# Tuning a nanobody against a DUF2442 domain-containing protein

The target was a DUF2442 domain-containing protein: MAAPRLKITALRAAIPFKLSVSFSDGTHGVFNAAPMLAERGEGTEPLRDRGYFAKVELVNGRPIWPNYFDISPQWLQEEMERRGELERPKPPRRSLGSA

The starting nanobody, numbered sequentially along its chain: QVQLQESGGGSVQPGGSLTLSCAASGYTGSSYIMGWFRQAPGKENEGVAAIFLDDGSTTYADSVKGRFTISRDNAKDTVYLRMNSLKPEDTAIYYCASLRSGYPSRGYKRYWGQGTQVTVSS

Here is the predicted structure of the unmutated complex.
Amino acid sequence: MAAPRLKITALRAAIPFKLSVSFSDGTHGVFNAAPMLAERGEGTEPLRDRGYFAKVELVNGRPIWPNYFDISPQWLQEEMERRGELERPKPPRRSLGSA
Amino acid sequence: QVQLQESGGGSVQPGGSLTLSCAASGYTGSSYIMGWFRQAPGKENEGVAAIFLDDGSTTYADSVKGRFTISRDNAKDTVYLRMNSLKPEDTAIYYCASLRSGYPSRGYKRYWGQGTQVTVSS
């Protein structure tokens, strides 16, 4: 199935290098960015400063930092699922015997 | 290779306006973002404004929100930075940048222009 375009709907940086993330499909969780930041590169180096990491913003459903490093929402959700960092929305509770 | 040419810098008094432009040439097909960075004497390079080439979304540094506007010429590989209500703190060398980004699929690669000086003083 081709999924609708996935967007991040809420985003917050958390200590030490984590992102609290909610997605447009109702999933959410906390992404541990430390492995991504361990990669050597021009884009990730400034993010290793806690103050700089906290400057992440949400632009049209994408996380972006002041140096314009950004993360694919699709990759982020898939990675969070692989790592067990993703929670799915709880189905509405249904009462037995009243249907 | 991507070549970037800035223009429009100069000296203005506080409260004045300038418009910078950046013409891109060469291979630009892998660019995802075009934007502006600035570096003041003794300070780190900071992002000012950027536009996403896929959907036209824009983002601004907090220090320039409401005063600066980034835009793109639809027919050309040219971006503009309209700077209004300029302050002495905006004094810097402004660099056009073309970026490939979108971790992990695009990687991160940034191309720079030569810079254009903006000076805001009485």

All structures here were computed, and every verdict on binding is a prediction drawn from a modeled interface rather than a measurement.

## CDR3 and the target's acidic residues

Round 1 combined two mutations in the binder's CDR3, G102R and Y108D. G102 had made a backbone hydrogen bond to the target's D70, while Y108 lay against target E42, G43 and F69 and hydrogen-bonded to the N67 backbone. Carrying both, the binder was predicted to bind about as well as the start, which remained the current lead. R102 formed a salt bridge with D70 but sat near the target's positive R62, and D108 only grazed F69. Binder R110 also traded its salt bridge with target E42 for a hydrogen bond to the N67 backbone. Gains and losses may have canceled.

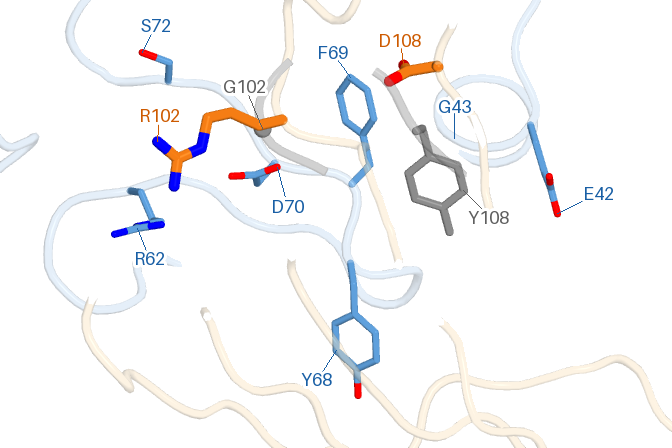
G102R and Y108D near target E42, R62, F69 and D70, with old side chains gray, new ones orange and target residues blue. The close-ups each come from a single predicted structure, whose polar contacts are dashed; the description keeps to bonds found in a majority of the models.

Round 2 tried R110E, reversing the charge that paired with the target's E42. As a result, predicted affinity fell sharply. No reliable bound pose emerged, plausibly because two carboxylates would repel each other there.

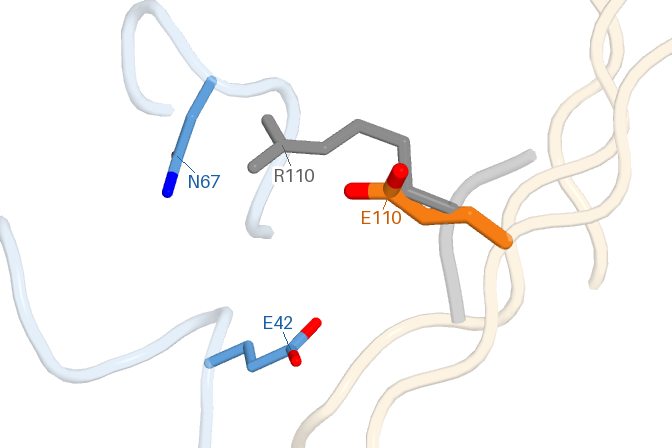
R110E with target E42 and N67.

Round 3 tested S101T, where the serine hydrogen-bonded to the target's D70 and to the backbone of Y68 and D70. The variant's predicted engagement remained steady. Threonine only brushed D70, and binder Y32 lost its hydrogen bond to target R62, so these bonds appeared dispensable.

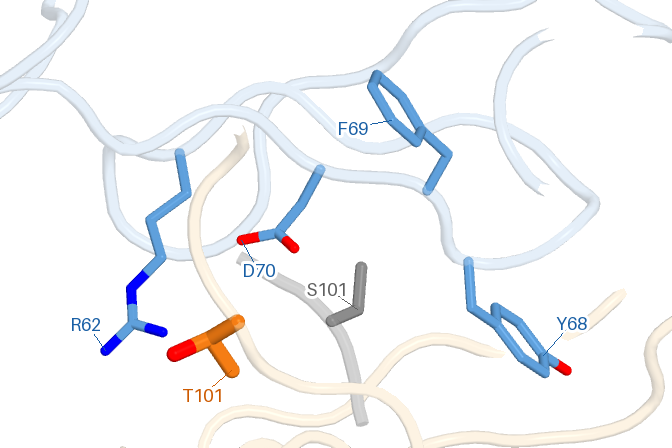
S101T with target R62, Y68, F69 and D70.

## CDR2 and the middle of CDR3

Round 4 paired D54S with P104G. D54 had formed a salt bridge with the target's R62, and P104 rested on target W75. With these adopted, the binder was expected to bind more loosely. Both replacements made only marginal contact, while binder Y32 and D55 also lost their bonds to R62, and D55 its bond to target N60. Lost charge pairing or a floppier CDR3 could each be responsible.

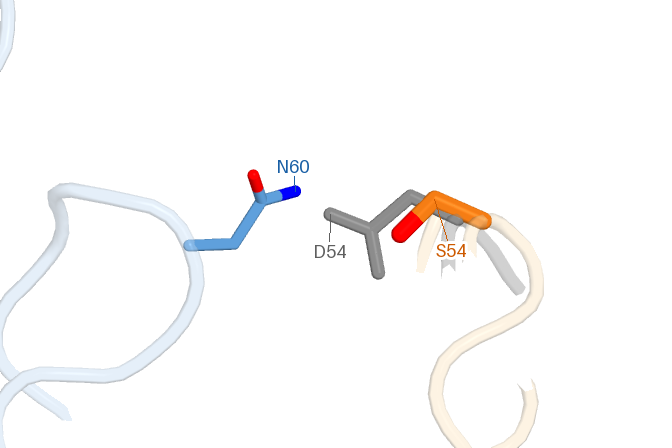
D54S near target N60, with the old binder laid onto the new pose.

Round 5 changed the proline on target W75 by itself, with P104V. This rendered the binder neither more nor less potent in the prediction. Valine leaned on the target's M36 instead, apparently an adequate hydrophobic substitute, although binder Y103 lost its backbone bond to target S72.

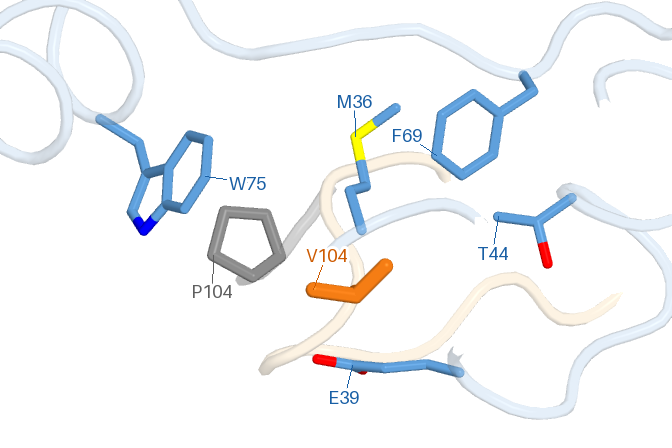
P104V with target M36, F69 and W75.

Round 6 tried L99I, at a leucine that sat against the target's Y68. Here, predicted binding held. Isoleucine kept the same contact, as might be expected of a similarly greasy isomer.

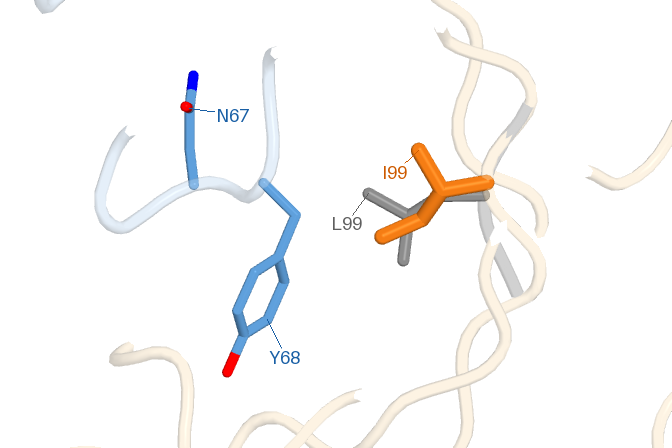
L99I with target N67 and Y68.

Round 7 introduced F52W in CDR2, where phenylalanine covered the target's V59, R62 and I64. Carrying it, the binder was probably no different in strength, and the start was still the current lead. Tryptophan kept those contacts and added a hydrogen bond to target D70. The site seemed to have room for a larger ring without rewarding it.

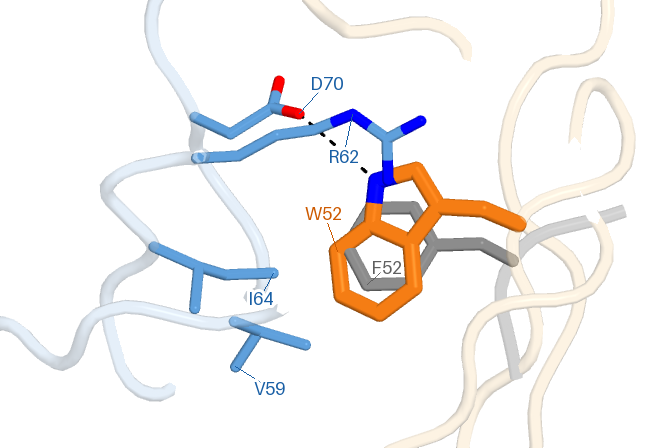
F52W with target V59, R62, I64 and D70.

Round 8 tested Y103S. The tyrosine touched the target's M36, E39, F69 and W75, hydrogen-bonded to E39, and paired backbone to backbone with D70 and S72. As a result of the mutation, predicted affinity was gained, and this became the current lead. Serine retained only the W75 contact, and binder Y32 lost its bond to target R62, so the contacts do not explain the gain. Perhaps the smaller residue let the loop settle more comfortably.

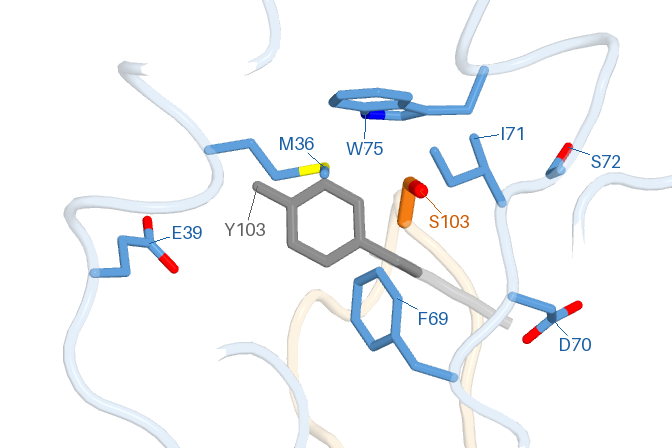
Y103S with target M36, E39, F69, S72 and W75.

Round 9 added P104L to that lead, again replacing the proline on target W75. Predicted engagement faded badly. Leucine found no stable contact with the target. Its longer side chain may have fitted poorly, though valine had been tested beside Y103 rather than S103, which limits the comparison.

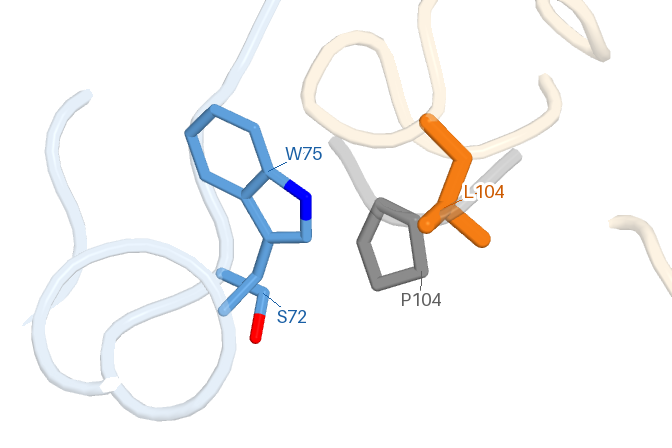
P104L with target S72 and W75.

## The surface around the target's Y68 and R62

Round 10 tried A50N, at an alanine tucked against the target's Y68. With asparagine adopted, the binder was predicted to bind far more loosely. The complex could not be placed with confidence. A larger, polar group probably had neither room nor suitable partners against that ring.

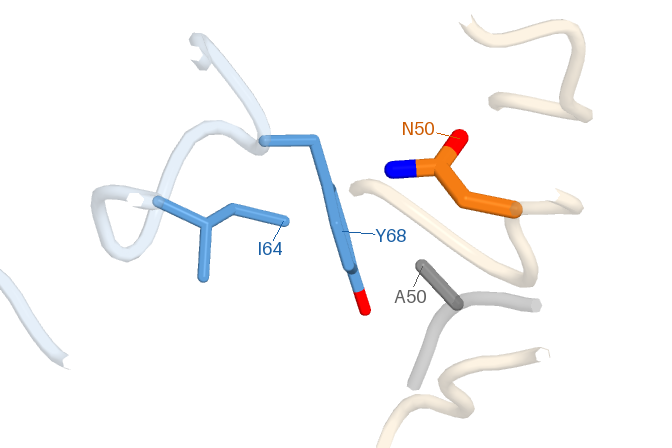
A50N with target I64 and Y68.

Round 11 combined D55S and T59Y. Binder D55 had hydrogen-bonded to target N60 and formed a salt bridge with R62, while binder T59 touched the target's V59 and Y68. The pair rendered the binder much less potent in the model. S55 kept the N60 bond, and the new tyrosine spread across target E57, I64, P66 and Y68, but both D54 and position 55 lost their salt bridges to R62. That loss echoed round 4, although the tyrosine's bulk could also be to blame.

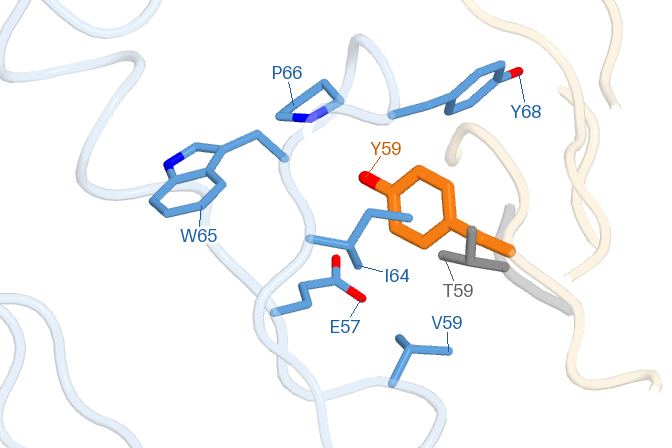
T59Y with target E57, V59, I64, P66 and Y68.

Round 12 paired F52Y, at the ring over target V59, R62 and I64, with P104S, at the proline on target W75. Predicted binding held, so neither was carried forward. Y52 kept the ring's contacts and hydrogen-bonded to target D70, while S104 merely skimmed target E39 and F69. Either both were neutral or one offset the other.

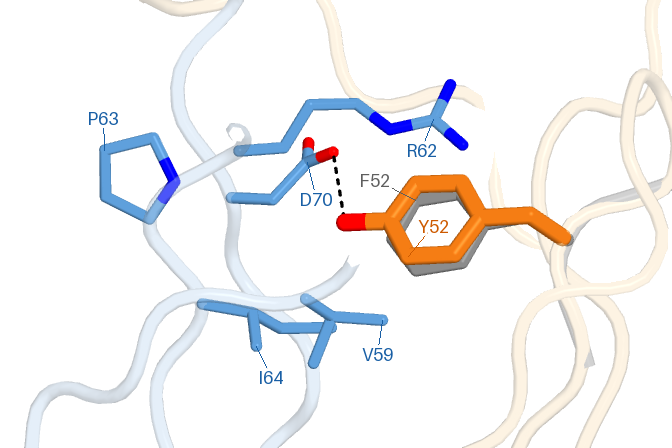
F52Y with target V59, R62, I64 and D70.

## CDR3 along the target's E42, D70 and W75

Round 13 combined G102Y and R110N, replacing the glycine whose backbone bonded to target D70 and the arginine paired with target E42. Carrying these, the binder was predicted to be far weaker. There was no dependable pose to inspect, and either added bulk or lost charge could have caused the drop.

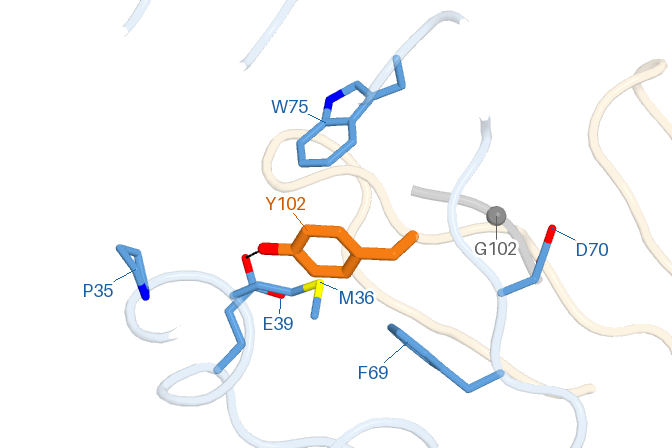
G102Y with target M36, E39, F69, D70 and W75.

Round 14 changed only the arginine paired with target E42, through R110Q. As a result, predicted affinity was lost. Glutamine's backbone hydrogen-bonded to E42, but the salt bridge was gone. Since neutralizing the charge cost less than reversing it had, electrostatics was a likely factor.

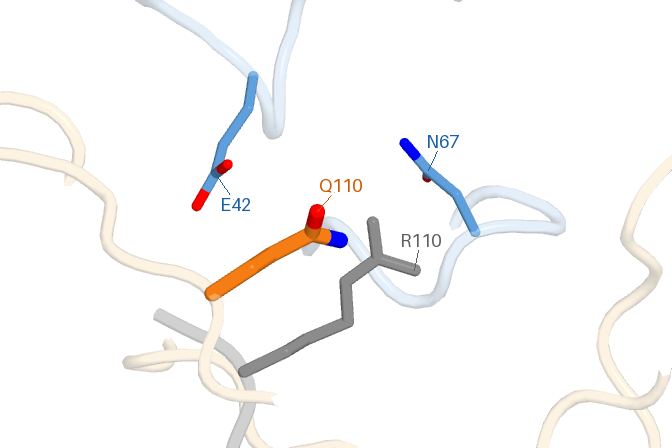
R110Q with target E42 and N67.

Round 15 tested S103Y with R110L, at the serine touching target W75 and the arginine bridging to target E42. Predicted engagement faded steeply. Y103 recovered its original contacts, while L110 hardly reached E42. The variant both undid the gain of round 8 and removed the positive charge, so each probably contributed.

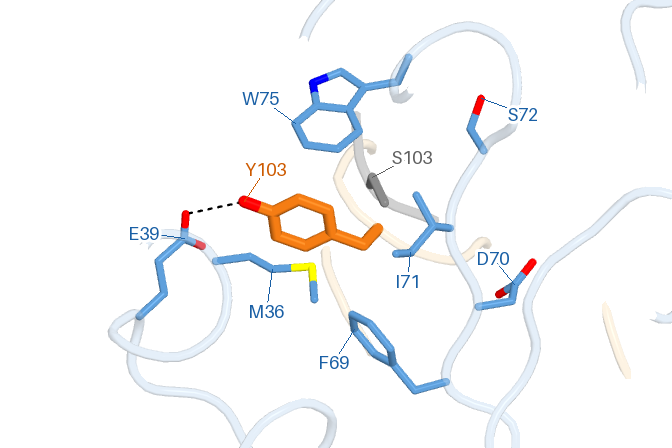
S103Y with target M36, E39, F69, S72 and W75.

Round 16 tried S101K, where serine hydrogen-bonded to the target's D70, including its backbone. With lysine adopted, the binder was expected to bind much more loosely. No trustworthy pose was found, despite the nearby negative charge. Given that threonine had been tolerated, the position probably lacked space for a long side chain.

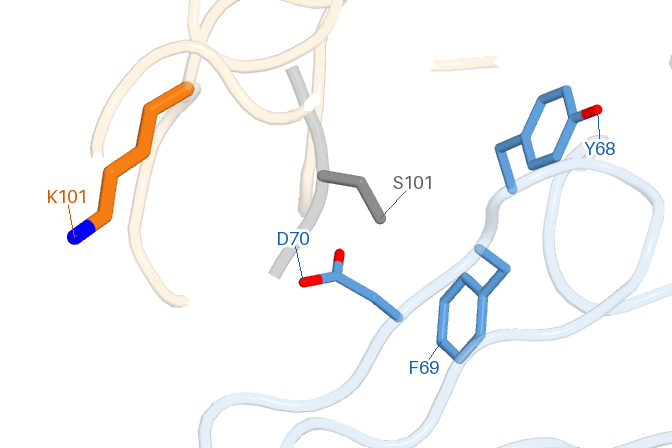
S101K near target Y68, F69 and D70, with the variant laid onto the earlier design's pose.

Round 17 paired G102Y with S103F, at the residues contacting target D70 and W75, respectively. This rendered the binder less potent in the prediction. F103 lay against target S72 and W75, but Y102 held no lasting contact, and the backbone bond to D70 disappeared. Two adjacent rings may have crowded the loop, although round 1 suggested that glycine itself was not essential.

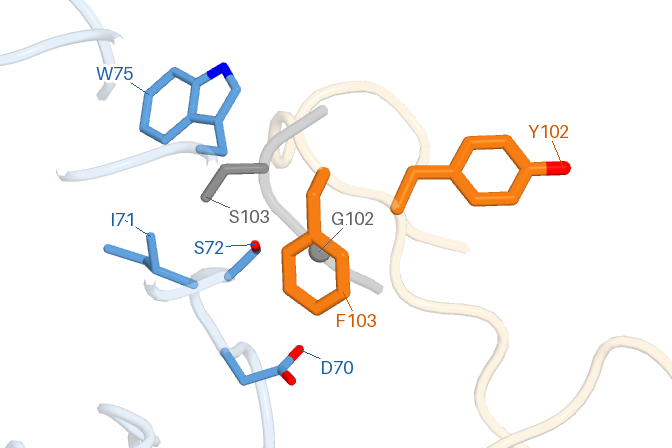
G102Y and S103F with target D70, I71, S72 and W75.

## Contacts around the target's Y68, F69 and D70

Round 18 tested L99Q, at the leucine resting on target Y68. Predicted binding improved, and the current lead now carried Y103S and L99Q. Glutamine hydrogen-bonded to the Y68 backbone, which neither the leucine nor the isoleucine side chain could do, and this likely helped. Binder S103 and S105 also made new contacts with target W75, while binder Y108 gave up its bond to the target's N67 backbone.

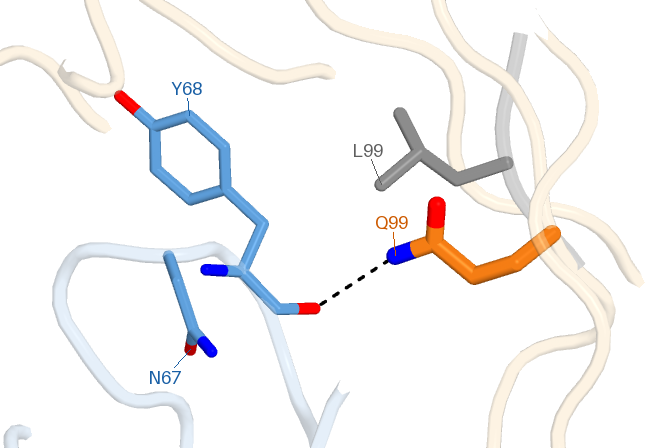
L99Q with target N67 and Y68.

Round 19 combined F52Y and Y108F. F52 by then touched target V59, R62, I64 and D70, and Y108 lay on target G43 and F69. Carrying both, the binder was predicted to be stronger, and they were kept. Y52 added a hydrogen bond to D70, and F108 extended its contact to target E42, while binder S103 let go of target W75. Position 108's hydroxyl may have become expendable once its bond to target N67 had gone, but neither mutation was tested alone.

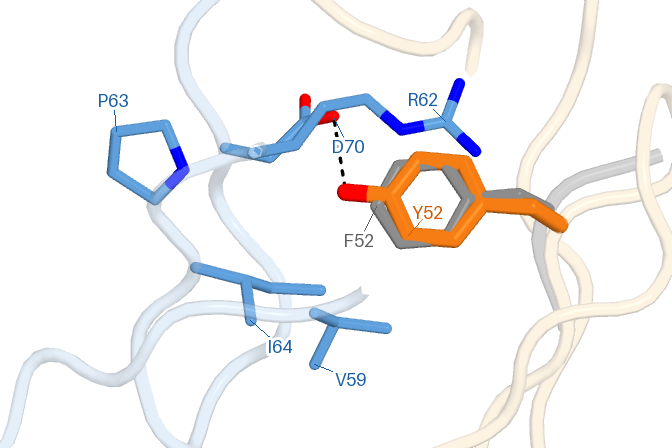
F52Y with target V59, R62, I64 and D70.

## What the predictions favor

The best design carried F52Y, L99Q, Y103S and Y108F, had a confidently modeled interface, and was predicted to bind far better than the start: QVQLQESGGGSVQPGGSLTLSCAASGYTGSSYIMGWFRQAPGKENEGVAAIYLDDGSTTYADSVKGRFTISRDNAKDTVYLRMNSLKPEDTAIYYCASQRSGSPSRGFKRYWGQGTQVTVSS

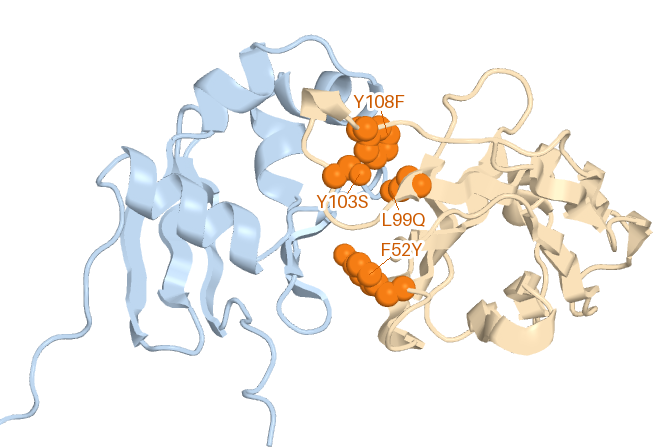
The final complex, with the target pale blue, the binder pale orange and side chains that differ from the start as orange spheres.

The predictions favor a binder built around the target's N67 to D70 stretch. Binder F37 and a small A50 sat against target Y68, the backbones of binder V48 and A49 hydrogen-bonded to it, and Q99 supplied a polar partner for its backbone. Aromatic rings suited binder position 52, over target V59, R62 and I64, and position 108, against target G43 and F69.

They also favor keeping binder D54 and D55 acidic beside the target's R62, though these were only changed alongside other mutations. Binder position 110 did best as arginine: every variant replacing it fared worse, even though it ended up bonded to the target's N67 backbone rather than paired with E42.

The middle of CDR3 did best with small residues at 101 to 103 and proline retained at 104. The models argue against asparagine at 50, lysine at 101, leucine at 104, paired aromatics at 102 and 103, and above all a negative charge at 110. They also caution against choosing a residue for its many contacts, since the well-connected Y103 was predicted to be inferior to a serine.